The target is a bacterial tRNA-binding protein. The site addressed here centers on a loop bearing two consecutive arginines, flanked by other loops and short stretches of strand, and the binder is an antibody Fv.

Target sequence: MDQTQPPDPIAIDDFLKLDVRVGTIVEAAPIPQARRPAYRLVIDLGPALGLKKSSAQVTVRYTPETLVGRQVLCVVNLPPRQVGPVRSEVLTLGVPDGDGAVVLIAPERAVPNGGRLY

Starting Fv: VH: QVQLVQSGAEVKKPGASVKVSCKASGYTFTDHNINWVRQAPGQGLEWMGWINLKTGNTDYAQKVQGRVTMTADTSTSTAYMDLRSLRSDDTAVYYCARLYLTPKQEKIDVWGQGTTVTVSS VL: DIVMTQTPLSLSVTPGQPASISCKSSQSLYFGSGKTYFYWYLQKPGQPPQLLIYEISKRYSGVPDRFSGSGSGTDFTLKISRVEAEDVGIYYCMQSSATSDTFGQGTKVEIK

Backbone model:
């Protein structure tokens, strides 16, 4: 991605189209069939949304054991994607660290699952 | 000096099989994957599949699914592509190529010289 | 499968002039991993393909800076700011999805 020019501005209504929710990872396991190393996550997004599956390429900094119980932010209003046998229903959000490995985004302290990013 | 050296040209009849070899040198063979790509005479590039050299996992293009097997021998740093039930439209140059794969980068960066397979009656 | 469509299929360029090649995918190539696995390759006459650009716009080692890549979503472009004789060959775009790799049909670049 070329970042030498700033992107055009958007309106606040464009930001509000994106539905990002807090969830807790309740399951994590490798996806051995995935072309790129990834974990299958099951995420509790609160009583309204329930459990959702996500395929996330977070194998460098995390293990299944360190992932379970962690709160994360997920985009919940994208079309699902198939990754091997896993139907990925939500996009788990992260940012690159100094080595380019994905670091998950989480609330600073524990909050109820299902809370919407604003 | 990363290098992929392929086996020599093959002439086959329809219904036969061909096994193309690809010997890697200049890097740790199992750190990266091998792709196979073919090119019919006067035509473009067509991906056939790849093999993950650490896990042995393979993924094949739909057009050749059921007729192709990709394997490797890590003791000789050699990948193989076995294509069965050959047809005249399998006539092509077959390339192996390294899929350089790290957490930061993914790219098909080094290609073998190609192996011409001719299928004719 | 994701279909990659290149335009033009053939391009005849006066030496020193710019060239531009378009590649369109049948669906968005952003899969949520933070990266878009989109590539440009050059196949010079009688040679195997060689990598020019990876991740849309990153030049591979040794590729001159007259080559630049750009794009997003479904629309991607390779530009050559000043075509030289050594740039002759067939240019291919390629995508790498979770299930398959697909190439564009190629753009032949010739010197007038």
């Amino acid at each position: 991605m070329d970042q030498t020019q700033p992107p055009d501005p958007i309106a606040i209504d464009d930001f509000l189209k994106l539905d990002v929710r807090v969830g807790t990872i309740v399951e994590a396991a490798p996806i051995p069939q995935a072309r790129r190393p990834a974990y299958r996550l099951v995420i509790d997004l609160g009583p309204a949304l329930g459990l959702k599956k996500s395929s996330a390429q977070v194998t460098v900094r995390y293990t299944p054991e360190t992932l379970v119980g962690r709160q994360v932010l997920c985009v919940v209003n994208l079309p699902p994607r198939q990754v091997g046998p896993v139907r990925s229903e939500v996009l788990t959000l992260g940012v690159p660290d100094g080595d380019g490995a994905v670091v998950l985004i989480a609330p600073e302290r524990a909050v109820p699952n299902g809370g919407r990013l604003y | 000096q990363v290098q992929l050296v392929q086996s020599g040209a093959e002439v086959k009849k329809p219904g036969a099989s061909v096994k193309v070899s690809c010997k890697a040198s200049g890097y740790t063979f199992t750190d990266h994957n091998i792709n196979w790509v073919r090119q019919a005479p006067g035509q473009g590039l067509e991906w056939m599949g790849w093999i993950n050299l650490k896990t042995g996992n393979t993924d094949y293009a739909q057009k050749v699914q059921g007729r192709v097997t990709m394997t490797a021998d890590t003791s000789t740093s050699t990948a193989y592509m076995d294509l069965r039930s050959l047809r005249s439209d399998d006539t092509a140059v077959y390339y192996c190529a390294r899929l350089y794969l790290t957490p930061k980068q993914e790219k098909i960066d080094v290609w073998g010289q190609g192996t011409t397979v001719t299928v004719s009656s | 499968d994701i279909v990659m469509t290149q335009t033009p299929l053939s391009l005849s360029v006066t030496p020193g002039q710019p060239a531009s090649i378009s590649c369109k995918s049948s669906q968005s190539l952003y899969f949520g991993s933070g990266k878009t696995y989109f590539y440009w390759y050059l196949q010079k006459p009688g040679q195997p393909p060689q990598l020019l650009i990876y991740e849309i716009s990153k030049r591979y080692s040794g590729v001159p800076d007259r080559f630049s890549g750009s794009g997003s979503g479904t629309d991607f472009t390779l530009k050559i700011s000043r075509v030289e004789a050594e740039d002759v060959g067939i240019y291919y775009c390629m995508q790498s999805s979770a299930t398959s790799d697909t190439f564009g049909q190629g753009t032949k670049v010739e010197i007038k």

All structures and binding effects described here were predicted by computation, and none was measured. Antibody residues carry the prefix H: or L: for the heavy or light chain, target residues carry none, and numbering is sequential along each chain.

In the starting model, Arg35 lay against H:Trp50 and formed a salt bridge with L:Asp101. Arg36 likewise had an aromatic and an acidic partner, L:Tyr37 and H:Glu106, while serines in CDR-L3 supplied hydrogen bonds to both arginines. Each mutant was compared with the parent sequence, meaning the best design up to that point.

## Mutant 1: L:F31W/L:S57R

L:Phe31 in CDR-L1 rested against Arg81, while L:Ser57 in CDR-L2 had no stable target contact. The mutant ranked about level with the parent sequence, which was retained. The tryptophan reached Ser88 as well as Arg81, and the arginine formed a salt bridge with Asp2. However, the backbone of L:Ser97 lost its hydrogen bonds to Arg35 and Arg36, so losses at the center may have offset gains at the edge.

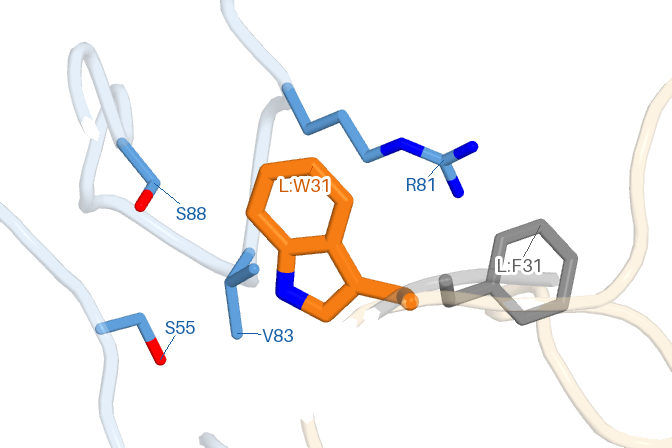
L:F31W near Arg81 and Ser88, with the old side chain gray, the new one orange and target residues blue. Only one of the repeated predictions is pictured each time, with dashes for its possible hydrogen bonds; the text goes by what most predictions agree on, which may be fewer bonds.

## Mutant 2: L:S33T/L:A98Q

L:Ser33 only grazed Gln57, as L:Ala98 in CDR-L3 did Arg35 and Arg36. Predicted affinity increased, and both substitutions were carried forward. In a shifted pose, the threonine packed against Gln57, while the glutamine lay against Arg36 and hydrogen-bonded to the backbone of both arginines. The larger side chains probably closed small gaps, though their contributions were not separated.

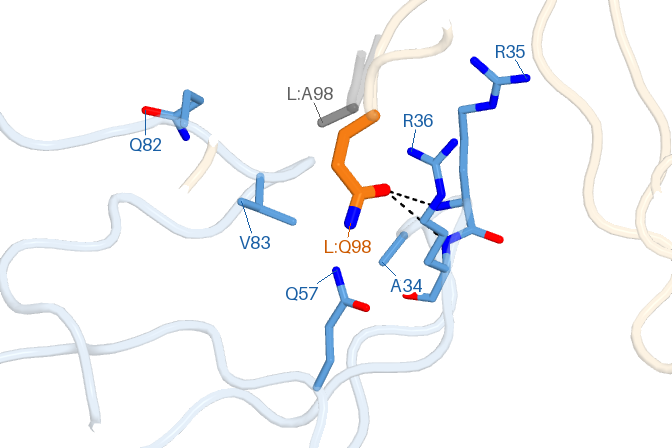
L:A98Q with Ala34, Arg35, Arg36 and Val83 of the target.

## Mutant 3: L:D101W

L:Asp101 in CDR-L3 supplied the salt bridge to Arg35. Tryptophan there was strongly disfavored by the calculation and was not kept. No reliable pose emerged, so its contacts could not be assigned. A likely explanation is that Arg35 lost its countercharge and faced a bulky ring instead.

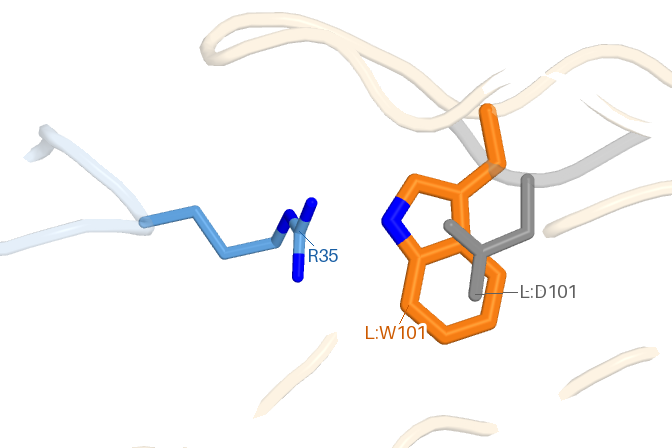
L:D101W beside the target's Arg35.

## Mutant 4: H:P103L/L:G32I

H:Pro103 in CDR-H3 sat against Val60, and L:Gly32 in CDR-L1 made marginal contact with Leu91. The pair ranked far worse and was dropped. The antibody could not be placed with confidence, leaving no contacts to interpret. Proline restricts a backbone and glycine permits unusual turns, so either replacement might have distorted its loop.

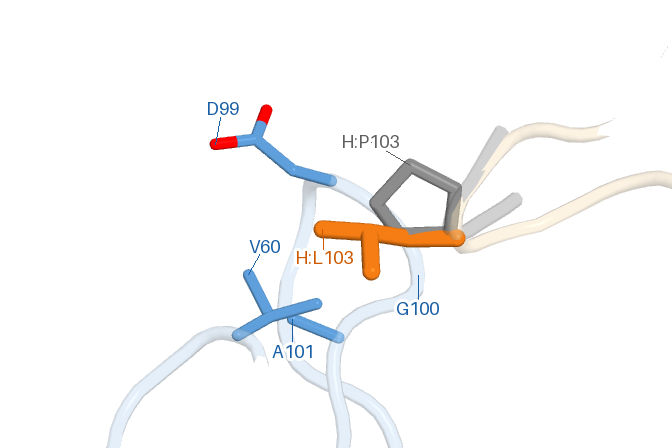
H:P103L overlaid on the pose of the parent sequence, near Val60, Asp99, Gly100 and Ala101.

## Mutant 5: H:N57Y

H:Asn57 in CDR-H2 formed a hydrogen bond with the backbone of Pro32. The substitution was computed to be favorable and entered the parent sequence. Tyrosine exchanged that bond for packing against Gln33, and L:Gln98 lost its bond to the Arg36 backbone. A broad ring covering this part of the target loop was apparently worth more than the polar contacts given up.

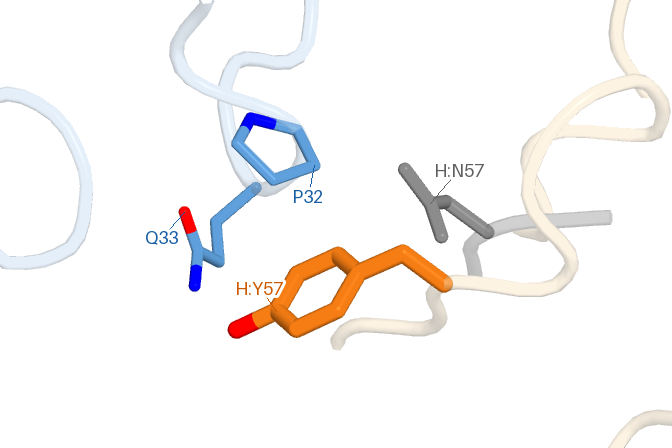
H:N57Y beside Pro32 and Gln33 of the target.

## Mutant 6: H:K104T/H:E106D/L:T33Y

In CDR-H3, H:Lys104 lay against Asp99, and H:Glu106 met Arg36 through both packing and a salt bridge. L:Thr33 contacted Gln57. This mutant ranked better and became the parent sequence.

H:Thr104 only brushed Asp99 and Gly100, while the shorter H:Asp106 preserved both interactions with Arg36. L:Tyr33 spread across Ala56, Gln57, Thr92 and Val102 and hydrogen-bonded to the Thr92 backbone. Elsewhere, H:Leu99 and H:Leu101 closed onto Arg36, and L:Tyr37 gained a hydrogen bond to Gln57. Tighter enclosure of Arg36 may have helped, but no single substitution can take the credit.

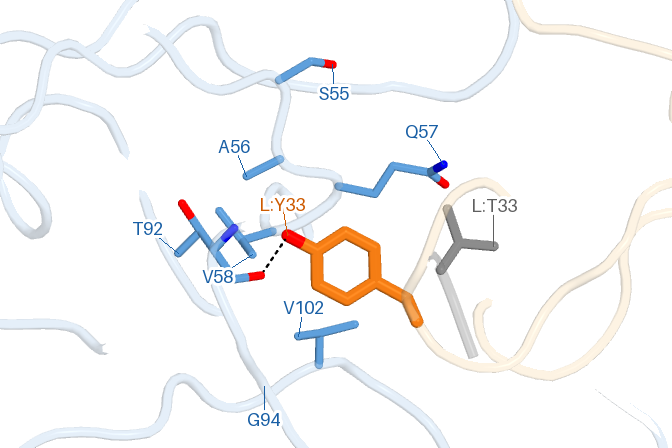
L:T33Y among Ala56, Gln57, Thr92 and Val102 of the target.

## Mutant 7: L:G34P/L:S57G

L:Gly34 in CDR-L1 scarcely reached Met1, and L:Ser57 had no regular partner on the target. Predicted affinity decreased, so neither substitution was kept. Neither new residue engaged the target. The L:Thr99 backbone gained a hydrogen bond to Arg35, but packing was lost between H:Tyr57 and Pro32, H:Leu99 and Arg36, and L:Tyr33 and Ala56. The effect was presumably indirect, through altered loop shape or flexibility.

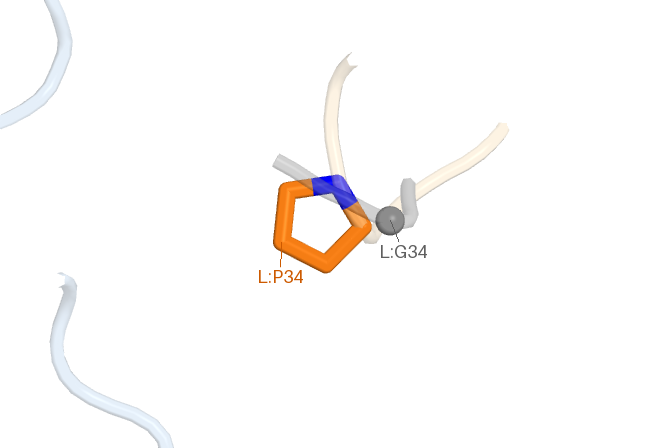
L:G34P, with no target residue near enough to draw.

## Mutant 8: H:L101V/L:Y33T

H:Leu101 in CDR-H3 leaned on Arg36, and L:Tyr33 covered the patch around Gln57 and Thr92. The calculation favored the two smaller residues, and both were carried forward.

Valine still contacted Arg36, while the restored threonine touched only Gln57. H:Pro103 gained packing against Gly100, and L:Gln98 a hydrogen bond to the Gln33 backbone. Meanwhile, H:Tyr57 left Pro32, and Arg36 lost its packing with H:Asp106 and its bond to the L:Ser97 backbone. These contacts do not clearly explain the gain, but the tyrosine's larger footprint was evidently dispensable in this combination.

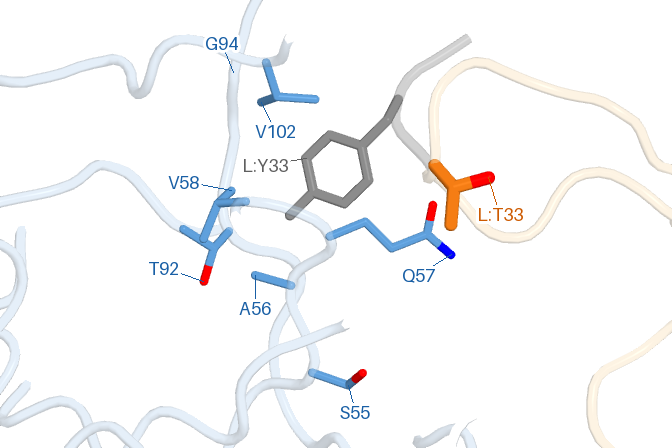
L:Y33T with the target's Ala56, Gln57, Thr92 and Val102.

## Mutant 9: H:Y57T/L:Q98H

H:Tyr57 rested on Gln33. L:Gln98 hydrogen-bonded to the backbone of Gln33 and Arg35 and packed against Ala34, Arg35 and Val83. The combination was computed to be unfavorable and was set aside. Threonine retained contact with Gln33 and bonded to the Pro32 backbone, whereas histidine kept Val83 but left the arginine loop for a hydrogen bond to Arg81. Losing the glutamine's hold, the tyrosine's ring or both may have outweighed the Arg36 contacts recovered by H:Asp106 and L:Ser97.

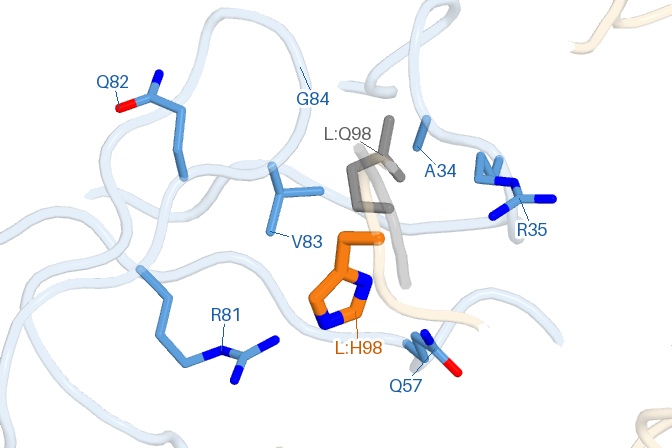
L:Q98H near Ala34, Arg35, Arg81 and Val83 of the target.

## Mutant 10: L:G32Y

L:Gly32 lay just within reach of Leu91. With tyrosine in its place the design ranked worse, and glycine stayed. The ring packed against Leu78, Arg81 and Leu91, and the heavy chain gained contacts with Pro32 and Val60. Yet L:Phe31 lost Arg81, and the L:Ser96 backbone lost its hydrogen bond to Arg36. The added bulk seems to have displaced interactions more valuable than those it created.

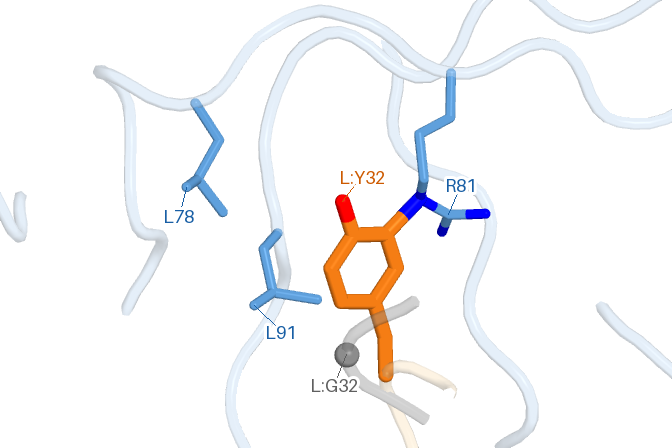
L:G32Y with the target's Leu78, Arg81 and Leu91.

## Mutant 11: H:W50D/H:Y57T/L:S96V

H:Trp50 and H:Tyr57 packed against Arg35 and Gln33 respectively, and L:Ser96 hydrogen-bonded to both central arginines. Predicted affinity decreased sharply, leaving the parent sequence unchanged.

The pose moved, neither new heavy-chain residue held a contact, and the valine only skimmed the arginines. H:Asp59 gained a salt bridge to Arg35, but H:Asn33 and H:Asn35 lost their hydrogen bonds to that residue, and H:Val101 left Arg36. Removing two rings and a hydroxyl together probably dismantled the pocket around the loop.

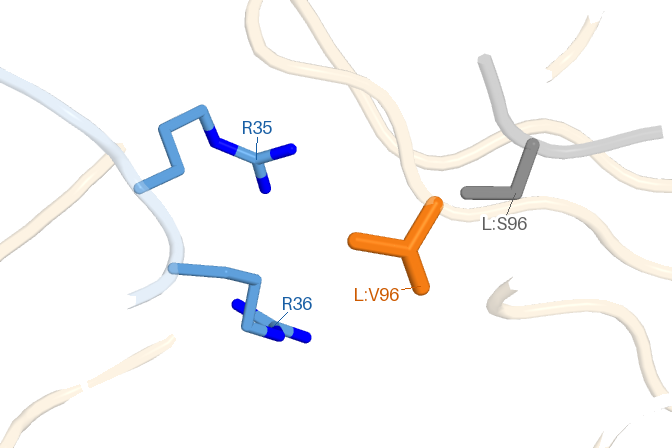
L:S96V beside Arg35 and Arg36 of the target.

## Mutant 12: H:Y57N

H:Tyr57, lying against Gln33, was returned to the starting asparagine. This ranked far worse, and tyrosine was retained. Asparagine recovered its hydrogen bond to the Pro32 backbone but gave up the Gln33 packing. In agreement with mutant 5, the ring appeared to matter more, perhaps because a hydrogen bond at this position largely replaces one already made to water.

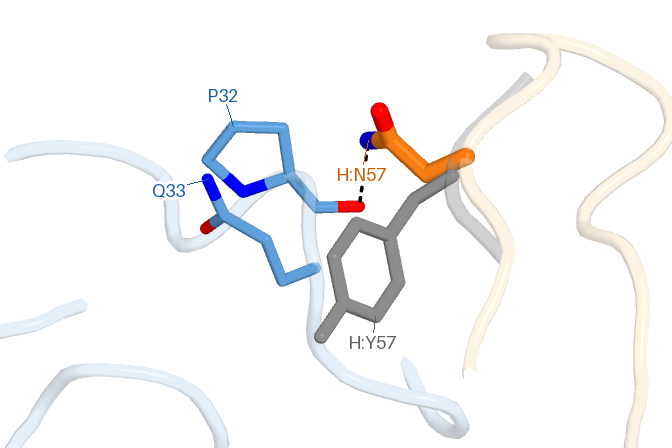
H:Y57N with the target's Pro32 and Gln33.

## Mutant 13: L:S96D

L:Ser96 in CDR-L3 bonded to Arg35 and Arg36 through its hydroxyl, and to Arg36 through its backbone. Aspartate was computed to be highly unfavorable and was rejected. It kept the backbone bond and formed a salt bridge with Arg36, but no longer engaged Arg35. That arginine also lost bonds to H:Asn35 and L:Ser97 while gaining one to L:Thr99, and H:Pro103 left Gly100. Although complementary in charge, the carboxylate probably disrupted a network that fitted a small, neutral hydroxyl.

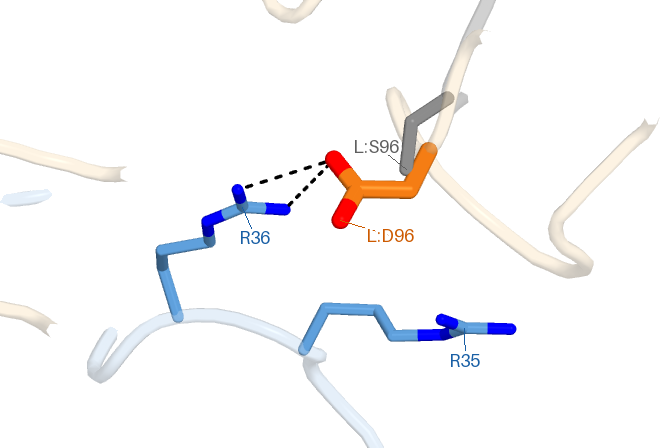
L:S96D next to the target's Arg35 and Arg36.

## Mutant 14: H:Y57N/H:D106E

H:Tyr57 contacted Gln33, and H:Asp106 formed the salt bridge to Arg36. The calculation heavily disfavored this pair, which was not adopted. In an altered pose, asparagine had no lasting contact, while glutamate kept the bridge and added packing against Arg36. H:Asn33 and H:Asn35 released Arg35, and H:Val101 released Arg36. The longer acid may have contributed to the shift, but H:Y57N alone had already carried a large penalty.

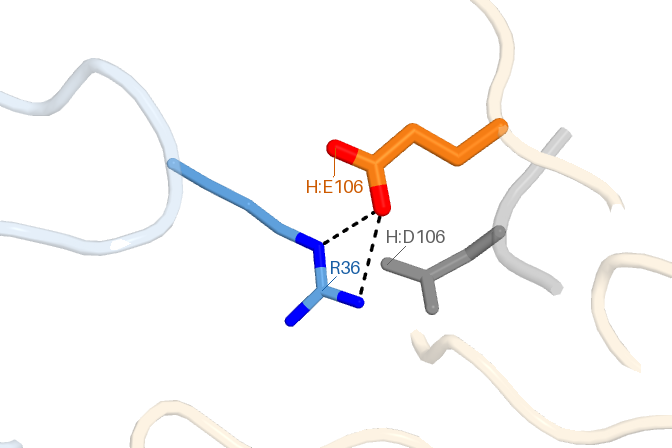
H:D106E beside Arg36 of the target.

## Mutant 15: H:T104S/L:K35P

H:Thr104 lightly touched Asp99 and Gly100, and L:Lys35 in CDR-L1 had no consistent target contact. A large decrease in predicted affinity followed, and the parent sequence stood. Serine grazed only Asp99, and proline did not engage the target. Nearby, L:Thr33 moved from Gln57 to Val102 and L:Tyr30 met Leu91, while H:Val101 lost Arg36 and H:Pro103 lost Gly100. Proline may have reshaped CDR-L1, although an effect of the serine on CDR-H3 cannot be excluded.

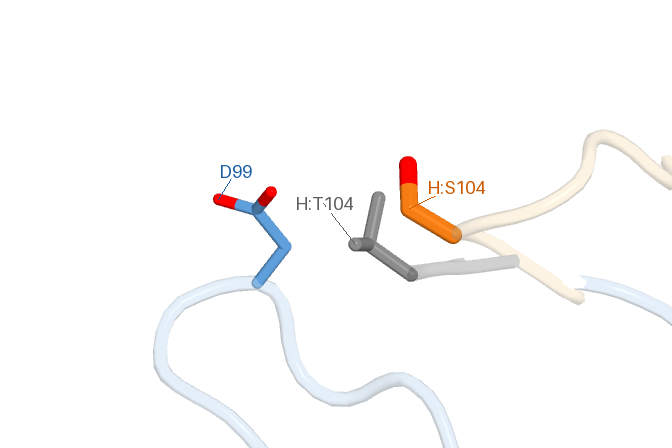
H:T104S near Asp99, with the earlier antibody overlaid on the mutant's pose.

## The resulting design and the target's preferences

Mutant 8 was the best overall, ranking far better than the start and giving a confidently predicted interface. Its net substitutions were H:N57Y/H:L101V/H:K104T/H:E106D/L:S33T/L:A98Q.

Final Fv: VH: QVQLVQSGAEVKKPGASVKVSCKASGYTFTDHNINWVRQAPGQGLEWMGWINLKTGYTDYAQKVQGRVTMTADTSTSTAYMDLRSLRSDDTAVYYCARLYVTPTQDKIDVWGQGTTVTVSS VL: DIVMTQTPLSLSVTPGQPASISCKSSQSLYFGTGKTYFYWYLQKPGQPPQLLIYEISKRYSGVPDRFSGSGSGTDFTLKISRVEAEDVGIYYCMQSSQTSDTFGQGTKVEIK

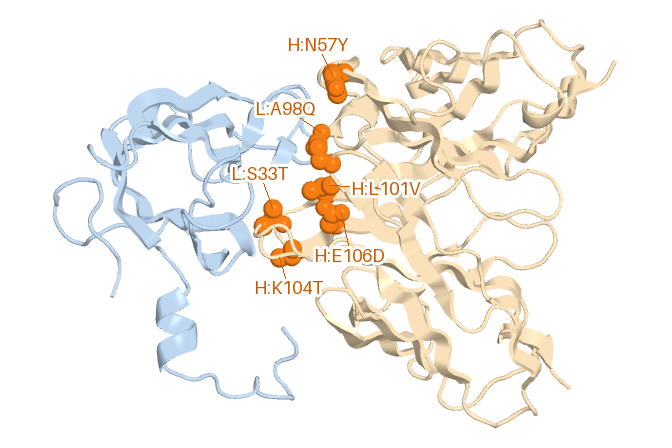
The final complex, with the target pale blue, the antibody pale orange and side chains that differ from the start as orange spheres.

The predictions favor a binder that gives each central arginine an acid, an aromatic surface and neutral hydrogen-bonding partners. For Arg35 these were L:Asp101, H:Trp50, H:Asn33 and H:Asn35. Arg36 had H:Asp106 and L:Tyr37, with aliphatic packing from H:Val101, and the small hydroxyl of L:Ser96 served both arginines.

Around that core, the best-supported preference is for tyrosine at H:57, against Gln33. Glutamine at L:98, reaching the target loop's backbone, and threonine at L:33, against Gln57, were also favored, though only tested alongside other substitutions. L:Phe31 on Arg81 and H:Pro103 on Gly100 supplied further nonpolar packing.

The calculations argue against replacing the L:101 acid with a bulky ring, adding an acid at L:96 or enlarging L:Gly32, and more tentatively against prolines in CDR-L1. Extra contacts at the edge did not reliably compensate for disturbing the hold on Arg35 and Arg36.